Mutating a minibinder against a YbjN domain protein

The target was a YbjN domain-containing protein from Brevibacterium, and the sequence used may represent just one domain of it. Its binding site combined an exposed strand, a neighbouring helix and the loops around them. Nothing here was measured: every structure and every effect on binding was a prediction.

Target sequence: MARFKKKPEAPAEVTLERIAQSLQSKDINHQLFESEDGHPATLFVPVDDVQITIMLDGGWLWVSGKRFDTPLTQERGPEVLGWLNSFMSSTRFGTGVVTLDTDTGCYDLHYNAYFPVEEGLHDDQLDEYILAGVNCVLDDVVSFCSHFQIPVTPG

Starting minibinder, 93 residues: SKKITFVVPGAGQQGGVLKAQAKLFAKYPEMKDILSRPFEEWTDEDKEALRKITRDLLDKGDEDKFNALMLLAAQNPDKLAVFHEGVVQWINQ

Modelled complex:
Amino acid sequence: MARFKKKPEAPAEVTLERIAQSLQSKDINHQLFESEDGHPATLFVPVDDVQITIMLDGGWLWVSGKRFDTPLTQERGPEVLGWLNSFMSSTRFGTGVVTLDTDTGCYDLHYNAYFPVEEGLHDDQLDEYILAGVNCVLDDVVSFCSHFQIPVTPG
Amino acid sequence: SKKITFVVPGAGQQGGVLKAQAKLFAKYPEMKDILSRPFEEWTDEDKEALRKITRDLLDKGDEDKFNALMLLAAQNPDKLAVFHEGVVQWINQ
């Protein structure tokens, strides 16, 4: 009598190569930037005017949505900071960040979503985390731009 | 060349902010007293003290305490404007 044994499926280590394969399987354009002095390797995913980067750091999967050089200048700081604080407090995941560059006098914006991946993920879970992170940070950037009437140019 | 970053955690990520706020008040107890009063009771001397603390934190590059300070202020636009004046003063030094 033959017994069929199915090998237990274990979650596999999350790597940038697996993340790139997930993006490629969905026809999502991406570019790998290799690690450089003080900068970890990242995957760049351009979506319209939003620059998405994906990286691994300390057992975490990070998805960041970035919008540079907004028309928001330093005198609008209380309005920007107050709104961002209220927005993030209202059930948002991750972090929202604004940076004032004193040379340009304008705010840069980025949002981060992050997921624990130290124990590894099945491919289905990895696909879900990538899409959830990308959609989260896109929604956050769009919400900020909509509130401050900053155009987001479609691709 | 100076960059000023403000980081707002989402729901459920507040623990580090509370720790930094405790350290902020330990270092500047006069700030705790001022912030315990409603904005309408703040004197010009209170406001200048808060702006000076803001500039001191930026001079020292103490990002955690600076961020904790701005988060405390961000719930009230009038309070936030006082601290933001301190930021502008620091930029213009």

The binder's first strand ran alongside the target's, making backbone hydrogen bonds to target Gly96, Val98 and Leu100. Its fourth and fifth helices met the target helix around Pro78, Leu81 and Asn85. Each variant was built on the best design so far, called the baseline, and judged against it.

The first variant, L80R + I91L, changed the binder's fifth helix, where Leu80 rested against target Pro78 and Leu81, and Ile91 against target Thr102. The pair was predicted to diminish binding sharply. The binder could no longer be placed reliably on the target. A charged arginine may have suited that nonpolar patch poorly, although the change at position 91 could also have contributed.

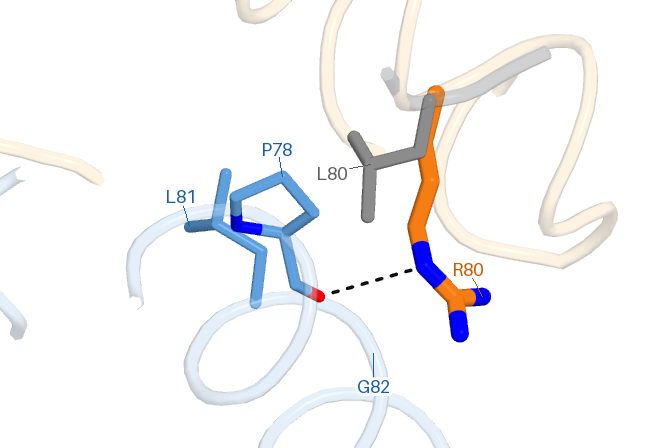
L80R near target Pro78, Leu81 and Gly82, with the old side chain in gray, the new one in orange and target residues in blue. In every panel, a dashed line is a polar contact in that particular model; the description keeps to bonds found in a majority of the models.

I4Q + P9D altered both ends of the binder's strand. Ile4 met target Leu100 through packing and a backbone hydrogen bond, while Pro9 only grazed target Met88, Gly94 and Thr95. By the model, this variant was far less likely to bind. No dependable arrangement emerged. Isoleucine favors strands and proline restricts the backbone, so replacing both may have loosened this segment.

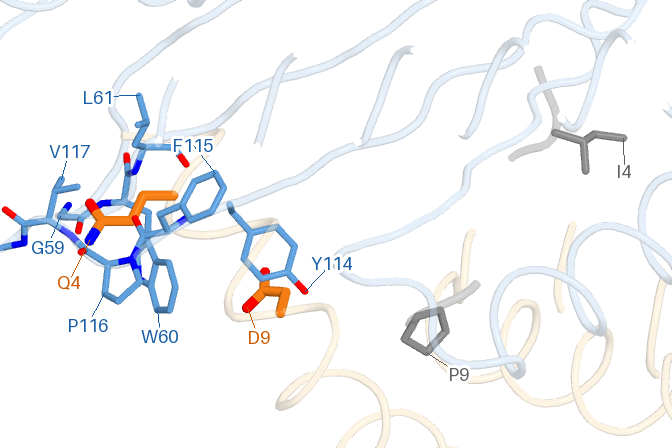
I4Q + P9D laid onto the baseline's pose, with target residues including Trp60, Tyr114 and Phe115.

In G10K + I91A, lysine replaced the binder's loop residue Gly10, whose backbone bonded to target Gly94, and alanine replaced the isoleucine beside target Thr102. These mutations were expected to hurt badly. The binder's position became uncertain, leaving no contacts to interpret. Glycine allows backbone angles that other residues find costly, which offered one possible reason.

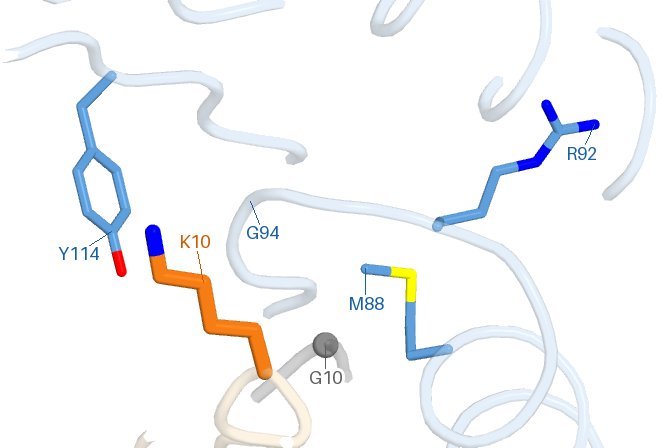
G10K with target Met88, Arg92, Gly94 and Tyr114.

Q75R + L80P involved two binder helices. Gln75 lightly brushed target Asn85, and Leu80 covered target Pro78 and Leu81. Predicted binding diminished greatly, and the model settled on no trustworthy complex. Proline lacks the backbone hydrogen used in helical bonding and may have distorted the fifth helix, but its effect could not be separated from the arginine's.

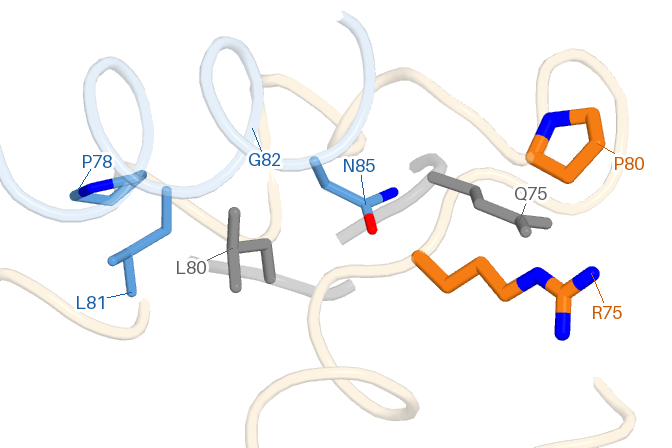
Q75R + L80P laid onto the baseline's pose, beside target Pro78, Leu81, Gly82 and Asn85.

P9A + L71T replaced two binder residues at the fringe of the interface: Pro9, near target Met88, Gly94 and Thr95, and Leu71, which just reached target Asn85. The model rated the variant much less likely to bind. Alanine and threonine kept the same faint contacts, so the interface did not explain the loss.

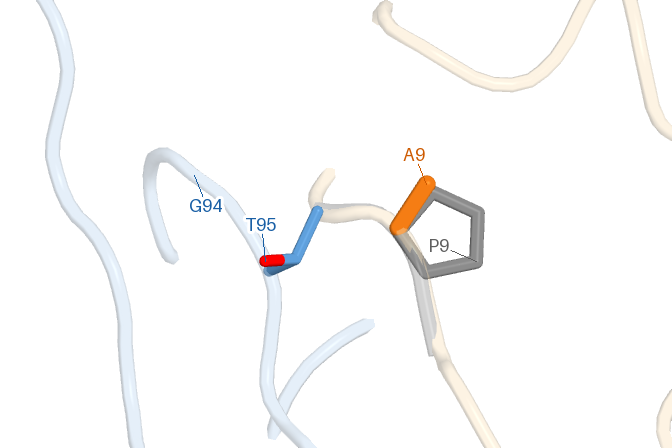
P9A beside target Gly94 and Thr95.

Next came I4L + L71Y, at the binder's strand contact with target Leu100 and its slight helical contact with target Asn85. The combination was expected to hurt considerably. Leu4 kept the backbone hydrogen bond but lost the packing against Leu100, while Tyr71 made fuller contact with Asn85. Leucine may have supported the strand less well than isoleucine, whose side chain branches closer to the backbone.

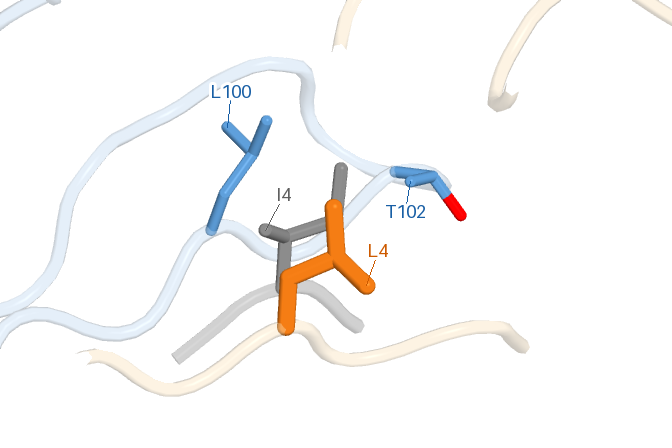
I4L with target Leu100 and Thr102.

Q75M + I91F exchanged the binder's glutamine at the edge of target Asn85 and its isoleucine against target Thr102. Binding was predicted to diminish steeply. Met75 remained peripheral, whereas Phe91 spread across target Gln74, Leu100, Asp101 and Thr102. The contacts gave no clear cause, but showed that touching more of the target need not improve a design.

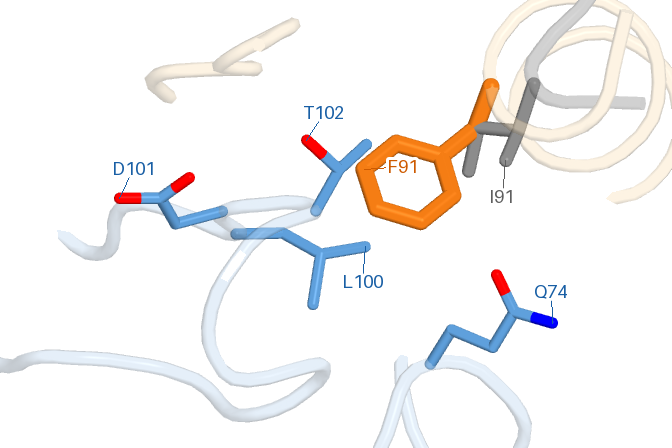
I91F among target Gln74, Leu100, Asp101 and Thr102.

F6Y + L80F enlarged two binder residues that shared target Leu81. Phe6 also lay against target Val98 and bonded to its backbone, while Leu80 also touched target Pro78. This variant was less likely to bind, by the model, though the setback was smaller than the earlier ones. Both residues kept their contacts and Phe80 added target Gly77, but binder Ala74 lost touch with target Asn85. The extra bulk may have shifted how the helices sat.

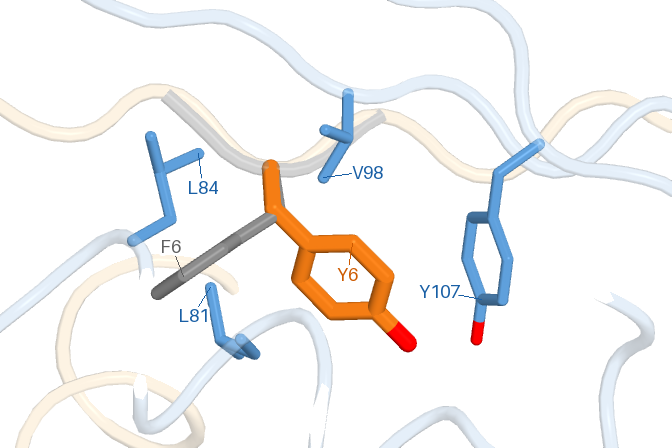
F6Y with target Leu81, Leu84, Val98 and Tyr107.

In Q13K + V88Y, the original binder residues made only glancing contacts, loop residue Gln13 with target Tyr114 and helical Val88 with target Gln74. The pair was expected to hurt a great deal. Lys13 found no stable partner, and Tyr88 leaned on Gln74. Binder His84 traded its hydrogen bond to the Gln74 backbone for one to target Tyr107, and binder Lys2 lost its packing against target Thr102. The new tyrosine may have disturbed its neighbours.

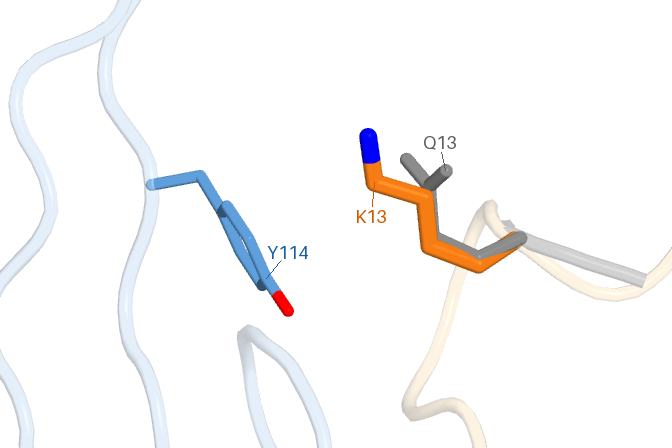
Q13K and target Tyr114.

G10D + I91G returned to the binder glycine paired with target Gly94 and the isoleucine touching target Thr102. The model found binding far less likely and could not dock the variant with confidence. Aspartate might have strained the loop, while glycine removed the side chain at position 91 and might have frayed the helix end.

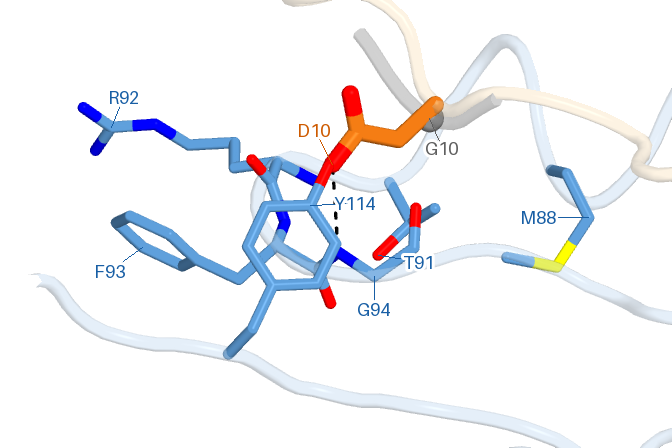
G10D near target Met88, Arg92, Gly94 and Tyr114.

G10K + L71A put lysine at that same glycine, opposite target Gly94, and shortened the binder leucine skimming target Asn85. Together they were predicted to diminish binding severely. Lys10 touched target Met88, Thr91 and Thr95, and hydrogen-bonded to target Tyr114 and the backbones of Arg92 and Gly94. Ala71 had no lasting contact, while binder Phe6 and His84 reached target Tyr107. However, backbone bonds from binder Val8 to target Gly96 and from binder Ala11 to target Arg92 disappeared. The added contacts apparently could not make up for disrupted backbone pairing.

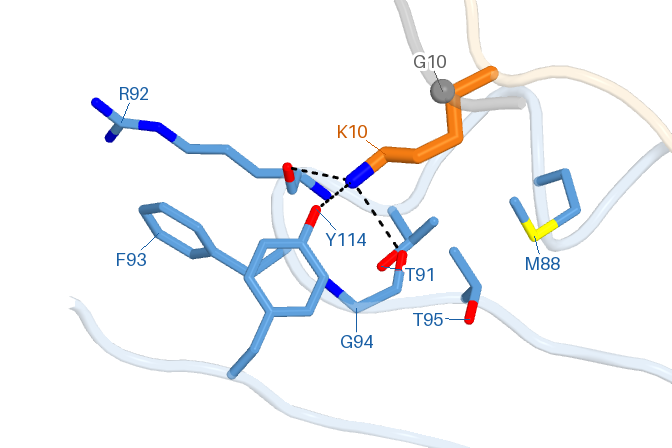
G10K, with the old binder laid onto the new pose, among target Met88, Thr91, Arg92, Gly94, Thr95 and Tyr114.

V7Y + H84W introduced two large aromatic side chains. On the binder's strand, Val7 lay against target Val97; on its fifth helix, His84 touched target Gly77 and Pro78 and hydrogen-bonded to the backbone of target Gln74. This variant was predicted to boost binding, and it replaced the starting design as the baseline.

Tyr7 and Trp84 retained those packing partners, though the bond to Gln74 was lost, as was binder Phe6's packing against target Val98. Elsewhere, binder Gln13 bonded to the backbone of target Gly94, and binder Met70 and Leu71 settled against target Leu81 and Asn85, respectively. The benefit may have come from a better overall seating, and neither mutation could be credited alone.

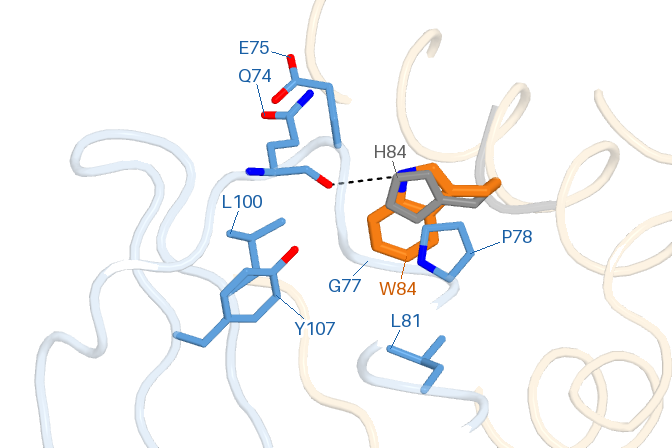
H84W with target Gln74, Gly77, Pro78, Leu81 and Tyr107.

On this baseline, F6I + W84M replaced two binder rings: Phe6, which touched target Leu81 and paired with the backbone of target Val98, and Trp84, which covered target Gly77 and Pro78. The changes were expected to hurt substantially. Ile6 preserved both interactions, but Met84 held only Pro78. Binder Leu71 and Ile91 drew away from target Asn85 and Gln74, while binder Ala11 and Leu80 gained contact with target Thr91 and Leu81. The new side chains perhaps fitted the surface between the target's strand and helix less snugly.

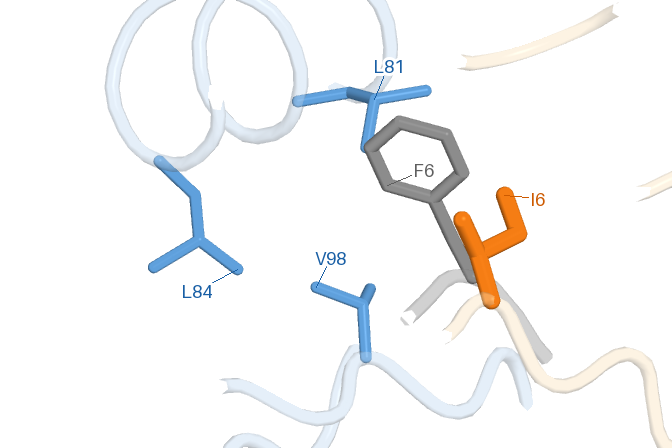
F6I beside target Leu81, Leu84 and Val98.

I4N + G10A changed two binder residues that made backbone hydrogen bonds, to target Leu100 and Gly94 respectively. By the model, binding became much less likely, and no reliable placement was found. Asparagine is a poorer strand former than isoleucine, and even alanine restricts a loop more than glycine, so either could have upset the pairing.

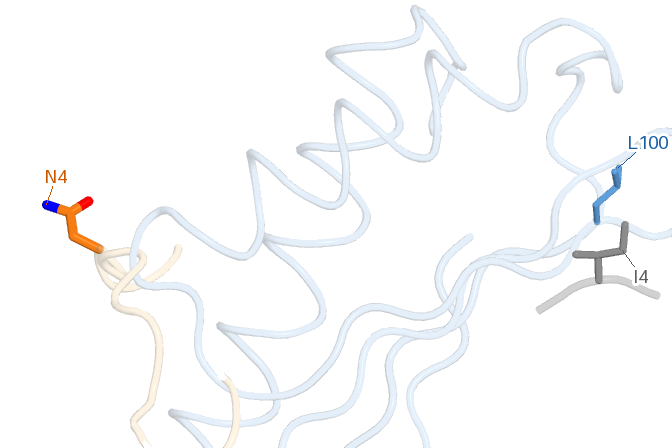
I4N laid onto the baseline's pose, next to target Leu100.

A74V + W84L enlarged one of the binder's helical residues and shrank another. Ala74 sat against target Asn85, and Trp84 against target Gly77 and Pro78. The exchange was expected to help, and it became the baseline, with Tyr7 carried along.

Both new side chains kept those partners and also reached target Leu81. Binder Phe6 gained packing against target Val98 and Tyr107, as did binder Gln13 against target Gly94. In return, binder Ala11 lost a backbone bond to target Met88, and binder Leu71 and Ile91 lost touch with target Asn85 and Gln74. A closer nonpolar cluster around Leu81 was a plausible reason for the gain, and position 84 evidently did not require a ring.

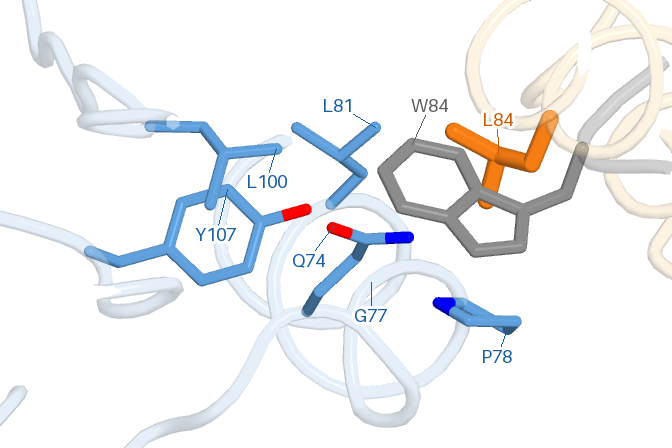
W84L with target Gln74, Gly77, Pro78, Leu81 and Tyr107.

K3F + I4A changed adjacent residues on the binder's strand. Lys3 lay across target Thr99 and Asp101, and Ile4 bonded to the backbone of target Leu100. The variant was predicted to diminish binding markedly. Those contacts survived, but binder Phe6 shifted from target Tyr107 to target Leu84, binder Gln13 lost its packing against target Gly94, and the binder's own Leu84 left target Leu81. Removing a positive charge near Asp101, or a good strand former at position 4, may have been responsible.

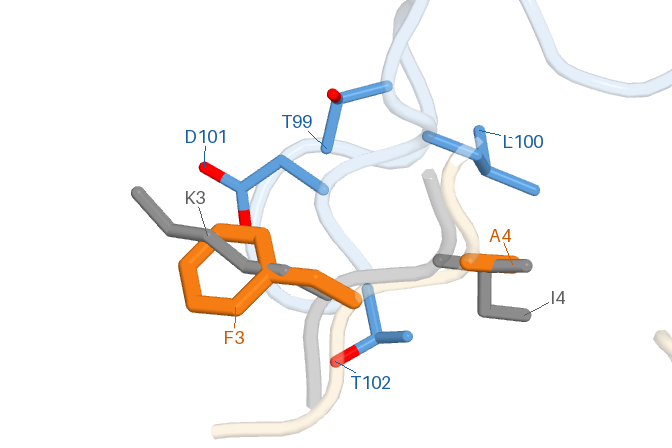
K3F + I4A along target Thr99, Leu100, Asp101 and Thr102.

The best design overall was therefore the baseline produced by A74V + W84L, which differed from the start by V7Y + A74V + H84L. By the model, it was far more likely to bind than the starting design, and its interface was predicted with confidence.

Final sequence: SKKITFYVPGAGQQGGVLKAQAKLFAKYPEMKDILSRPFEEWTDEDKEALRKITRDLLDKGDEDKFNALMLLAVQNPDKLAVFLEGVVQWINQ

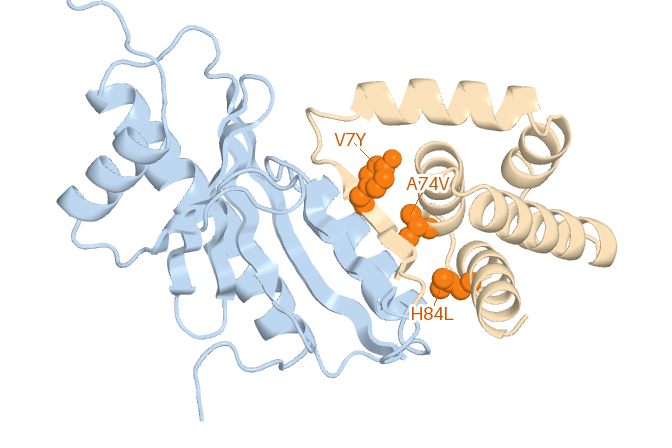
The whole final complex, with the target in pale blue, the binder in pale orange and the side chains changed by V7Y + A74V + H84L as orange spheres.

Taken together, the predictions favored a binder that paired its backbone with the target's exposed strand and flanking loops, joining binder Lys2, Ile4, Phe6, Val8 and Gly10 to target Thr102, Leu100, Val98, Gly96 and Gly94. Side chains reinforced this seam. Binder Lys3 lay by target Asp101, Tyr7 covered target Thr95 and Val97, and Val8 met target Leu84, Asn85 and Met88. The binder's polar Thr5 and Gln13 supplied hydrogen bonds to target Thr99 and Tyr114.

On the target helix, the predictions favored nonpolar cover for Gly77, Pro78 and especially Leu81, provided by binder Phe6 and the medium-sized Met70, Val74, Leu80 and Leu84. They disfavored every variant that replaced binder Ile4, Phe6, Pro9, Gly10, Leu71, Leu80 or Ile91, although mutations always came in pairs, so individual blame remained uncertain. The favored pattern was to keep the branched strand residues and the loop glycine, surround target Leu81 with well-fitting hydrophobic side chains, and avoid gaining contacts at the expense of strand pairing.